# Antibody swaps against a DUF2004 domain

The target is a DUF2004 domain-containing protein from Gammaproteobacteria.

Target sequence (residues cited without a prefix): MDLNKKEKALMAIKASSGTGIGECGVDLFIQHHLEELNDSDWVKAIGFKKPTNNQVLESLVFKSCWDEGLAYDFSLPHEITDYVVSVRFDESGGIEEISMEG

Starting antibody Fv (heavy chain H: and light chain L:, each numbered sequentially): VH: QVQLVQSGAEVKKPGESLKISCKGSGYRAHRLLLGWVRQKPGKGLEWVGIIIIFPLYIRYSPSFQGLVTFSADKSSSTAYLQWSSLQASDTAIYYCARLLSSYLYLAIYVWGQGTTVTVSS VL: QSVLTQPPSASGTPGQRVTISCSGGSSNIGSYGVNWYQQLPATAPKLLIYNNNKRPSGVSDRFSGSKSGTSASLAISGLQSVDEADYFCAAYDGSSRELLFGGGTKLTVL

Modelled complex:
């Protein structure tokens, strides 16, 4: 696992939020969970009820690195969801894709 | 590698309805960020819009808003493009597209083989 | 629907280098990565370049891309007869929130 890529991946996820492109990735992830998780799920995941979009975004934690170090997955704490926001790198170290995955 | 397989060619008359499909298969097929692209005979490429199969997300190009409908079936990893009333001007090849999205660009990584739709009286 | 501007045609001889231009604006090419597609006769398009200058796996390094301001360029070196095709640029437009295509350039290999 490349710690520089992990940090770069999370920064890219956050930078995509609130953009038109982000509606297909992290903002979709946030909206889906705001609609589907109840108050007790949110307390378990992040310690309080009814989070704002930004509070959910800032709660994302690293879950795994896979595909020979090219893919970095982030999600909500405490295994509340099987969905992830995944960042894939190309071989030159640039970001190839940010996607919501289940 | 994701593969995209589209339904077969269609010959229709003006006013008829039509629903064409795009089925994703292979690695990560069910999480697809998909798009539709139109190419009229002898013309260039036109963006129709985006669909994500699950959770469902749809955004139409302003030029196609109200003219087409997208839908999806999660269990079969299939996206649909449909018309309630075809016009002769809908005659085109319709491509399904698997998109790569990052905060810096939106690209078409995989193209389906295309579905030829012919609308004539 | 908005269209990025490409020359309608380009030509070259085998072995030479040819470039194809693509012009847009600040809300698209000026802000987002440019992609290039090759469409061989009677086939679906294929991705050649994404995010200005990146090649997907399996695309020859004879193809390269660049961007300056609101203009982009596709270069094909070592021109071959199999390169005869239509070439389209594309970029996301943040203002209209859609993917814009260029009108296409027909490349002829003489």

All structures and binding changes described here are computational predictions, not experimental observations.

## H:Y103R

What happens when arginine replaces this CDR-H3 tyrosine?

Result: The swap is predicted to diminish binding greatly. H:Y103 lies against A12, A15 and S16, small residues on a target helix. A charged side chain may suit this surface less well than a flat ring, but the variant cannot be placed reliably on the target, so the cause is uncertain. The starting design stays.

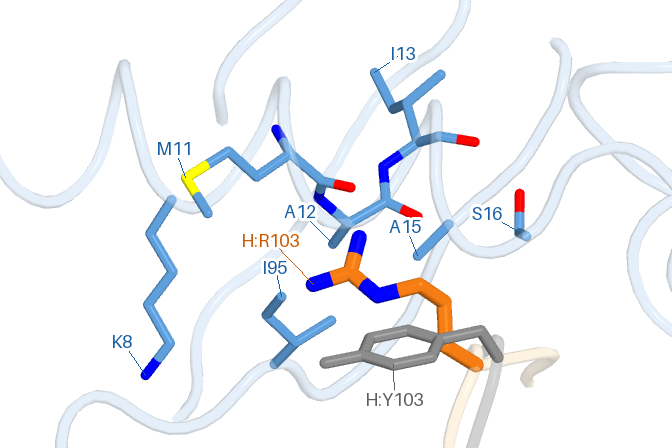
H:Y103R, overlaid on the earlier design's pose near A12, A15 and S16, with the old side chain gray, the new one orange and target residues blue. Throughout, dashed lines are the polar contacts of just the one model drawn; the text goes by what most predictions agree on, which may be fewer bonds.

## H:I52V

How does the smaller valine fare at this CDR-H2 position?

Result: The predicted effect is positive. Isoleucine touches the target's C24, whereas valine rests against L28 on a helix. Although H:R59 loses its hydrogen bond to the G20 backbone, the shorter branched side chain may let the loop settle more comfortably. This becomes the best design so far.

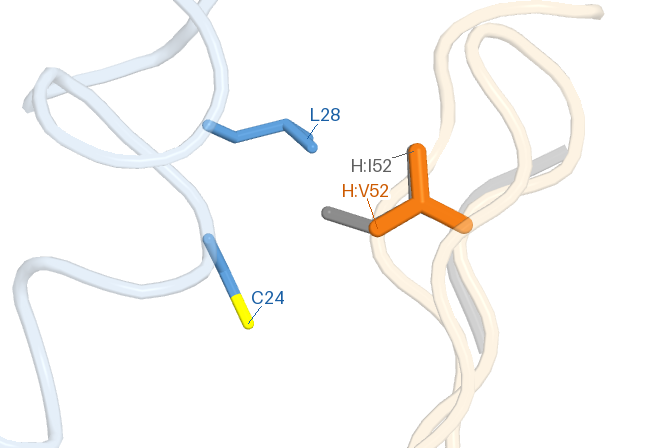
H:I52V beside target residues C24 and L28.

## H:L33I + H:S101N + H:Y103E

What comes of changing CDR-H1 and CDR-H3 together?

Result: The modelled interface deteriorates sharply. H:I33 keeps the contact with C24, and H:N101 retains the backbone hydrogen bond with I98 while adding one to the I21 backbone. H:E103 still meets A12 and S16 but loses the tyrosine's contacts with A15 and I98. Putting an acid on this largely nonpolar patch is a plausible cost, though it is not tested alone. None of the swaps is kept.

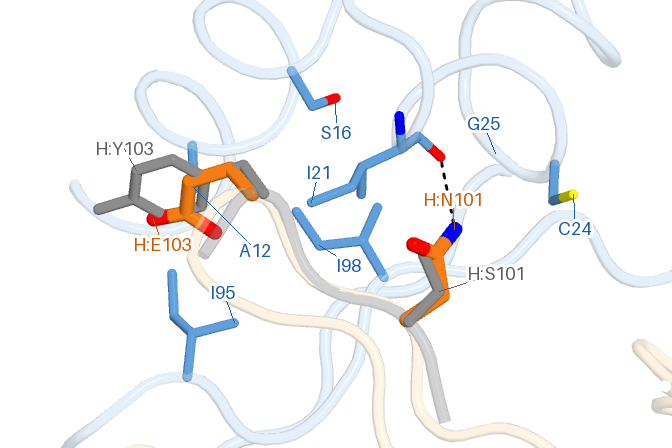
H:Y103E and H:S101N among target residues A12, S16, I21 and I98.

## H:L100I

Does it matter where this CDR-H3 side chain branches?

Result: The swap is predicted to boost binding. Both residues lie against E97 on a target strand. Isoleucine branches next to the backbone and favors an extended shape, which may support the neighboring pairing of H:S101 with I98. Elsewhere, H:R31 gains a hydrogen bond to Y83 and H:F54 reaches H32. H:I100 joins H:V52 in the best design so far.

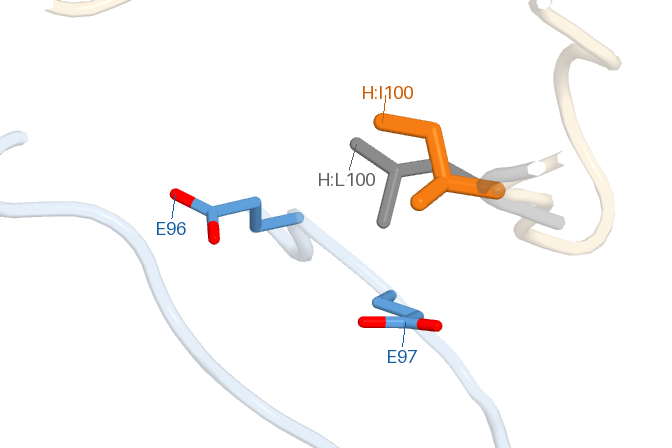
H:L100I next to target residues E96 and E97.

## H:Y103W

What does a larger aromatic ring do in CDR-H3?

Result: The swap is predicted to be deleterious. Tryptophan keeps A12 and S16 and reaches I95 and I98, but gives up A15. L:Y50 also gains a hydrogen bond to E96. The added contacts do not pay off, perhaps because the bulkier ring fits the helix less well. Tyrosine stays.

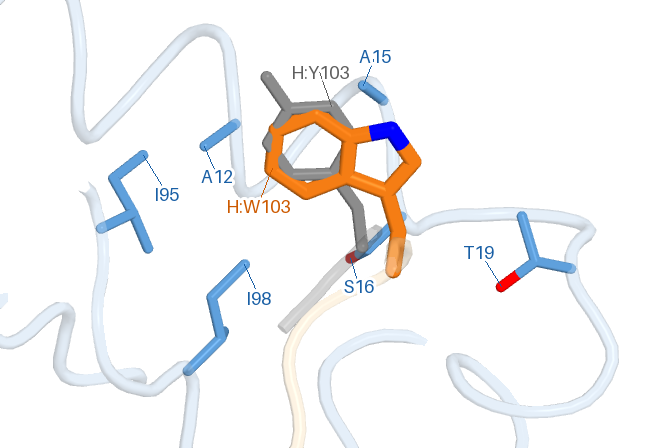
H:Y103W with target residues A12, A15, S16, I95 and I98.

## H:V52L

What if leucine takes this place in CDR-H2?

Result: The predicted effect is strongly negative. Valine sits against L28, while leucine only grazes it, and the contacts of H:R31 with Y83 and H:F54 with H32 disappear. Leucine is an isomer of the original isoleucine, so shape appears to matter here as well as size. Valine is retained.

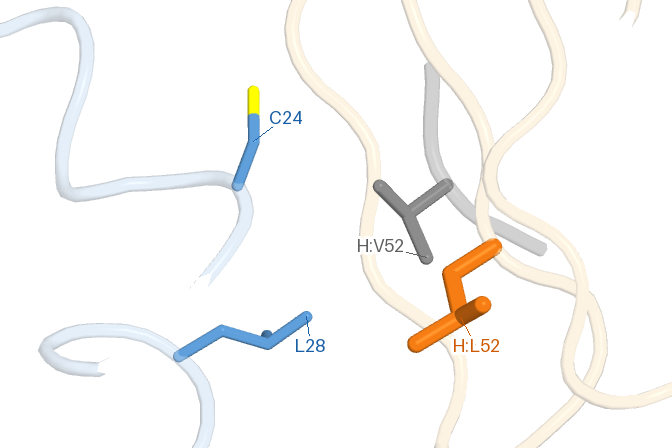
H:V52L near target residues C24 and L28.

## H:R59Q

What follows from removing this CDR-H2 charge?

Result: The swap is predicted to be neutral. The salt bridge to the target's E23 becomes a hydrogen bond, and H:Y105 gains contact with E96. A neutral donor seems sufficient, possibly because L:R97 offers E23 another positive partner. The best design so far keeps arginine.

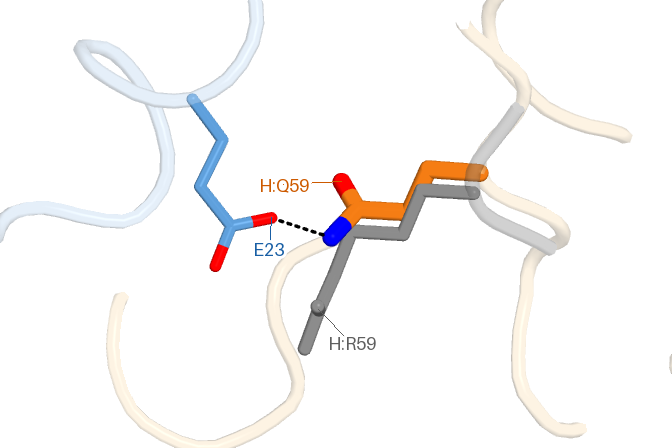
H:R59Q facing target residue E23.

## H:S101A

How does losing this CDR-H3 hydroxyl affect the design?

Result: Predicted binding is essentially unchanged. Alanine makes the same hydrogen bond with I98 as serine. That bond joins backbone to backbone, which probably explains why the hydroxyl is dispensable. The swap is not carried forward.

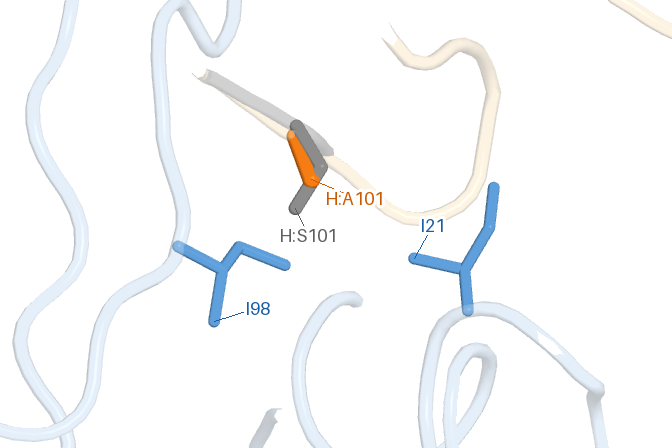
H:S101A beside target residues I21 and I98.

## H:L99V + H:L104E + H:Y105F

What is the effect of these combined CDR-H3 swaps?

Result: The modelled interface improves. H:F105 trades the tyrosine's hydrogen bond to the E96 backbone for packing against that residue. H:V99, like leucine, only brushes E97, and H:E104 lightly touches I21 where leucine had no steady partner.

Elsewhere, H:I50 and H:V52 gain contact with C24 and L:Y92 forms a hydrogen bond to the G20 backbone, while H:F54 leaves H32. The benefit may come from a closer fit around the target's G20–C24 loop, but no single swap can be credited. All three enter the best design so far.

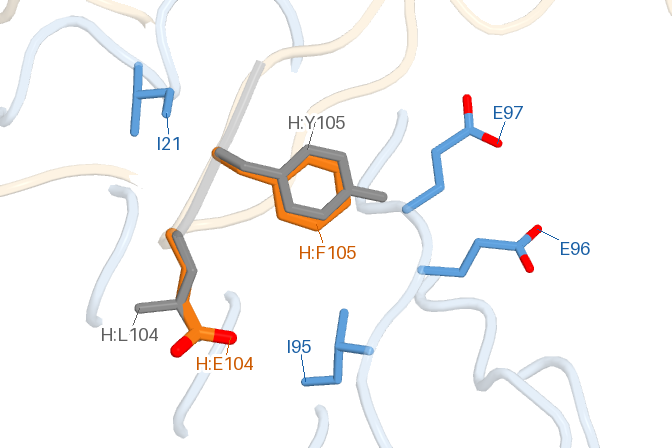
H:Y105F and H:L104E with target residues I21, E96 and E97.

## H:I100P

How does proline behave at this point in CDR-H3?

Result: A large drop in binding is predicted. Proline still touches E97, but H:S102 loses contact with I98, and the hydrogen bonds from L:K54 to S92 and L:Y92 to G20 vanish. Proline restricts the backbone and lacks an amide hydrogen, so it may distort the segment running along the target strand. Isoleucine stays.

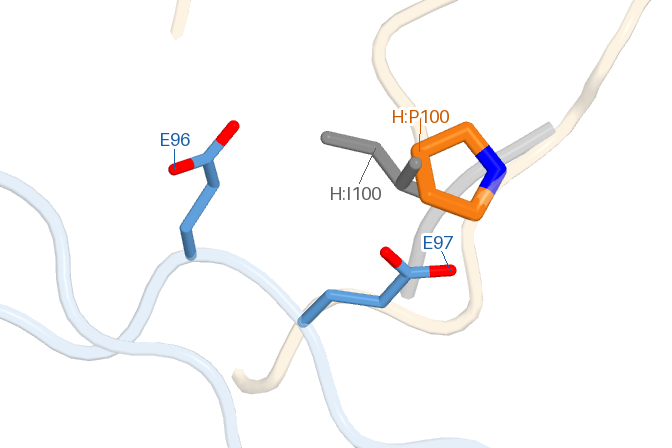
H:I100P alongside target residues E96 and E97.

## H:R31N + H:S102Y + L:R97G

What happens when CDR-H1, CDR-H3 and CDR-L3 change at once?

Result: The combination is predicted to be highly deleterious. Beforehand, H:R31 touches E101 and G102, H:S102 lies against I98, and L:R97 forms a salt bridge with E23. The variant has no trustworthy pose, so its contacts are unknown. Removing positive charge against an acidic target could hurt, as could crowding I98 with a ring. The swaps are discarded.

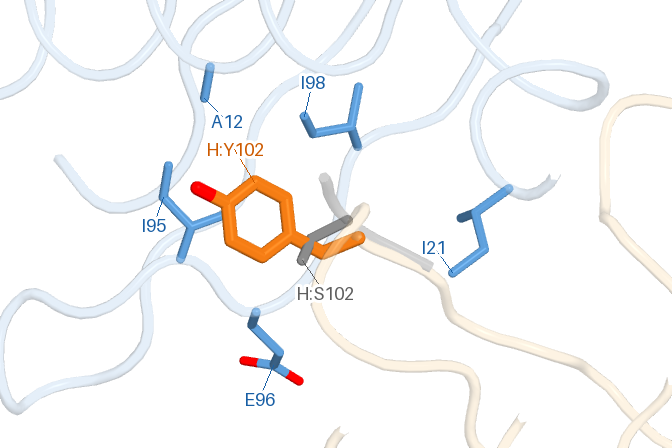
H:S102Y near target residues I21, I95, E96 and I98.

## H:R31K + H:F54Y + H:Y103R

How does this set, spanning the heavy-chain CDRs, fare?

Result: The predicted effect is neutral. H:K31 loses the contact with E101 and only skims M100 and G102, while H:Y54 stays against Y83. H:R103 covers A15 and S16 but not A12, and H:R59 adds packing against E23.

H:Y103R alone was predicted to be very damaging in the starting design, so its effect evidently depends on the surrounding sequence. The contacts do not explain the difference. The best design so far is unchanged.

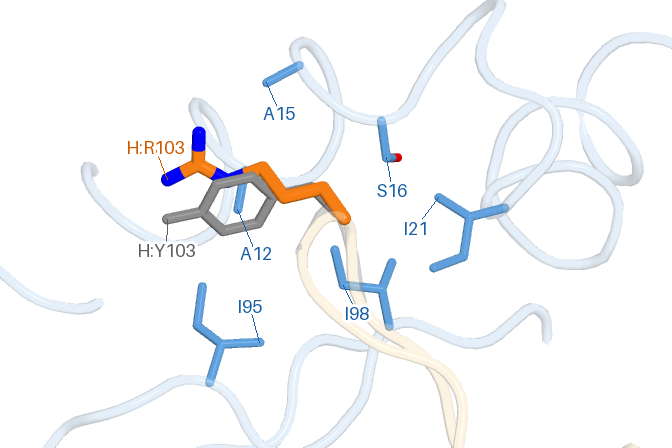
H:Y103R with target residues A12, A15 and S16.

## H:Y57H + H:I100V + L:K54G

What do smaller residues in CDR-H2, CDR-H3 and CDR-L2 do?

Result: The modelled interface is about as good as before. H:H57 keeps the hydrogen bond to E23 and the contact with L28 but loses C24, and H:V100 still meets E97. L:G54 gives up a salt bridge with D90 and a hydrogen bond to S92, and H:S102 leaves I98. Gains may offset these losses: H:S101 bonds to the I21 backbone and H:Y103 reaches I95. The set is not adopted.

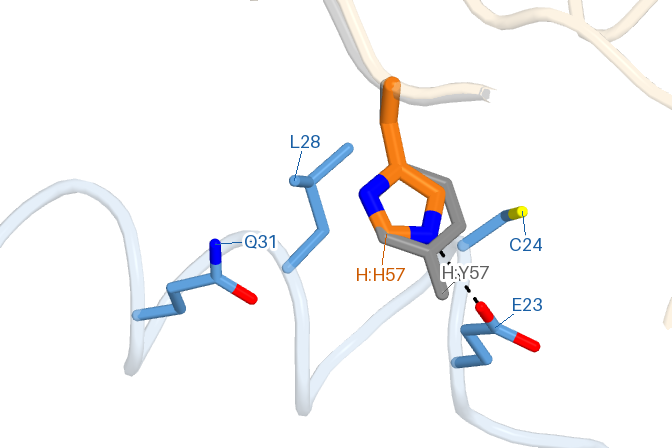
H:Y57H among target residues E23, C24 and L28.

## H:S101T

What does an extra methyl group do at this CDR-H3 site?

Result: Little change in binding is predicted. Threonine preserves the backbone pairing with I98 and adds contact with I21. Meanwhile H:I50 leaves C24, H:P55 leaves Y83, and L:Y92 loses its bond to G20. As with alanine, the backbone seems to matter more than the choice of small side chain. Serine remains.

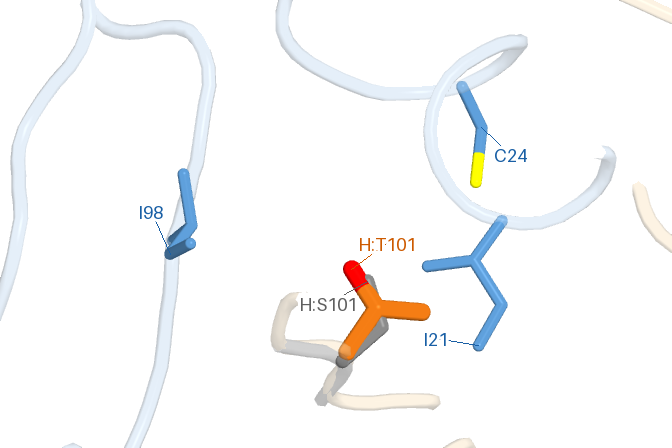
H:S101T with target residues I21, C24 and I98.

## H:Y57R + H:Y103M + H:E104M

What comes of placing these long, flexible side chains in CDR-H2 and CDR-H3?

Result: The swaps are predicted to diminish binding severely. H:R57 keeps L28 but abandons E23 and C24, forming a hydrogen bond to Q31 and a salt bridge with E35 instead. H:M103 touches the same helix residues as tyrosine, and H:M104 still just grazes I21. The contacts of H:I50 with C24, H:P55 with Y83 and L:Y92 with G20 also weaken or vanish. Losing both rings may be costly despite the new salt bridge, though the effects cannot be separated. None is kept.

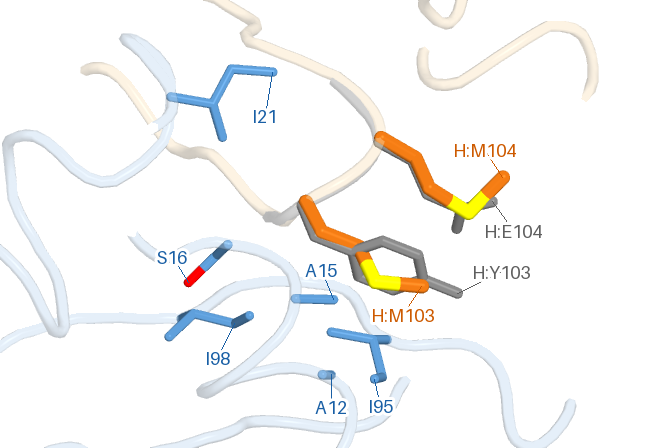
H:Y103M and H:E104M near target residues A12, A15, S16 and I21.

## H:Y109H

What happens with histidine at the end of CDR-H3?

Result: The predicted effect is negative. Tyrosine only brushes E96, and histidine has no lasting target contact. H:V52 also loses C24, H:P55 loses Y83, and L:Y92 loses its bond to G20. So faint a direct contact hardly explains the outcome; the tyrosine may instead help position the loop. It stays.

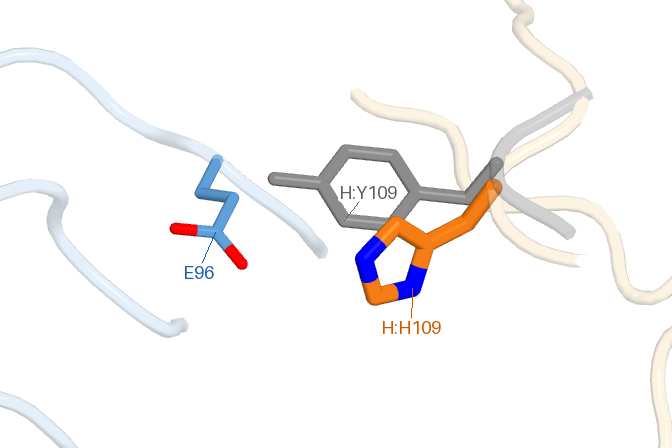
H:Y109H near target residue E96.

## H:Y27W + H:F54I + L:Y50I

How does exchanging aromatics in CDR-H1, CDR-H2 and the light-chain framework turn out?

Result: The combination is predicted to be neutral. H:W27 rests on W66 and H:I54 on Y83, as their predecessors do. L:I50 loses the contact with E96, while H:R59 gains packing against E23. These sites seem to tolerate other hydrophobic shapes, although gains and losses could be cancelling. The swaps are not retained.

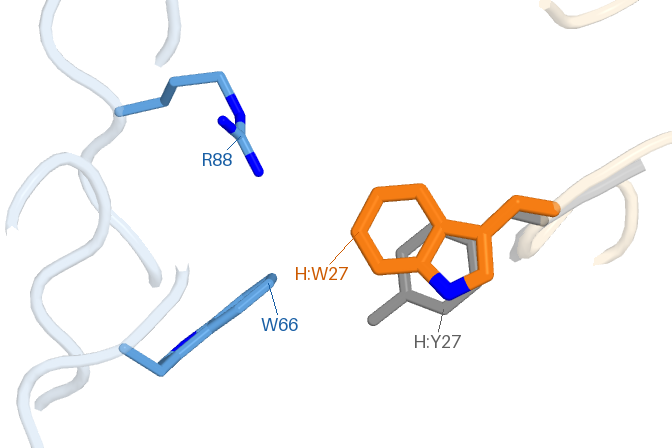
H:Y27W beside target residues W66 and R88.

## H:V52Q + H:Y109L + L:R97T

What follows from these swaps in CDR-H2, CDR-H3 and CDR-L3?

Result: The modelled interface deteriorates greatly. H:Q52 makes only glancing contact with C24 and L28, H:L109 no longer reaches E96, and L:T97 trades the E23 salt bridge for a faint touch on G20. Contacts also go between H:I50 and C24, H:P55 and L28, and L:Y92 and G20. A longer polar residue plausibly fits poorly in valine's nonpolar site, but any of the swaps could contribute. All are dropped.

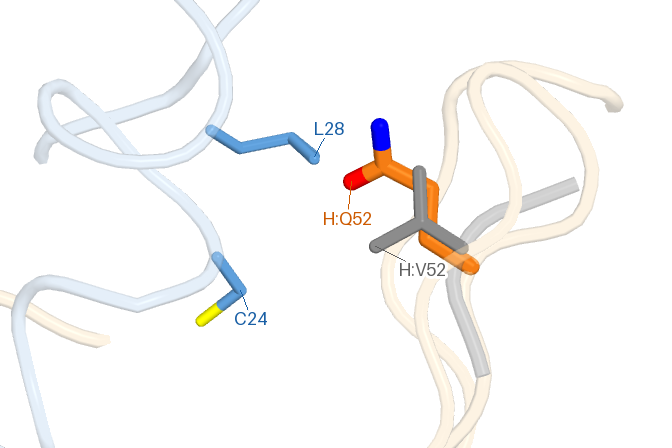
H:V52Q with target residues C24 and L28.

## The final design

The best design overall carries H:I52V + H:L99V + H:L100I + H:L104E + H:Y105F. It is predicted to bind far better than the starting design, and its interface is modelled with confidence.

Final sequence: VH: QVQLVQSGAEVKKPGESLKISCKGSGYRAHRLLLGWVRQKPGKGLEWVGIIVIFPLYIRYSPSFQGLVTFSADKSSSTAYLQWSSLQASDTAIYYCARVISSYEFLAIYVWGQGTTVTVSS VL: QSVLTQPPSASGTPGQRVTISCSGGSSNIGSYGVNWYQQLPATAPKLLIYNNNKRPSGVSDRFSGSKSGTSASLAISGLQSVDEADYFCAAYDGSSRELLFGGGTKLTVL

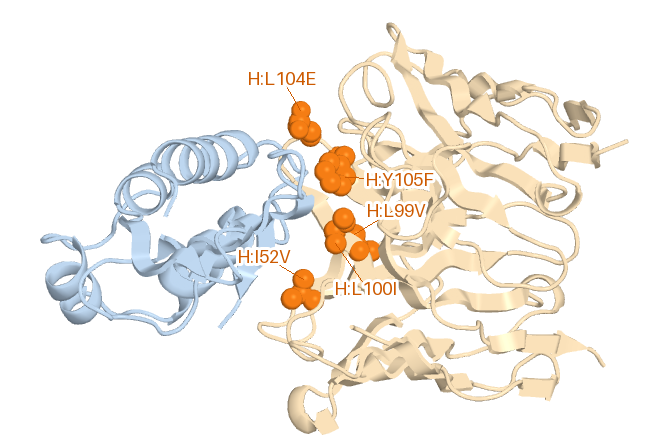
The final complex, with the target pale blue, the binder pale orange and side chains that differ from the start as orange spheres.

## What does this target want from a binder?

Around C24 and L28, the predictions favor compact nonpolar packing. Valine is the best residue tried at H:52, supported by H:L33, H:I50 and H:P55. The ring of H:Y57 spans this patch and hydrogen bonds to E23, while L:Y32, L:Y92 and H:L106 cover nearby I21.

Along the E96–I98 strand, they favor an extended CDR-H3, with isoleucine at H:100 and a small residue at H:101 pairing with the target backbone. H:F105 against E96 belongs to a beneficial set with H:V99 and H:E104. On the A12–S16 helix, tyrosine is the safest choice at H:103, although arginine is tolerated in one combination.

The target's acids meet basic partners: E23 with H:R59 and L:R97, E97 with H:R98, E101 with H:R28, and D90 with L:K54. Not every charge seems essential, since glutamine serves at H:59. Both variants lacking L:R97 fare much worse in the model, though each carries other swaps.

The predictions argue against leucine at H:52, proline at H:100, tryptophan at H:103 and histidine at H:109. They favor a good fit of shape and backbone over simply adding contacts or salt bridges.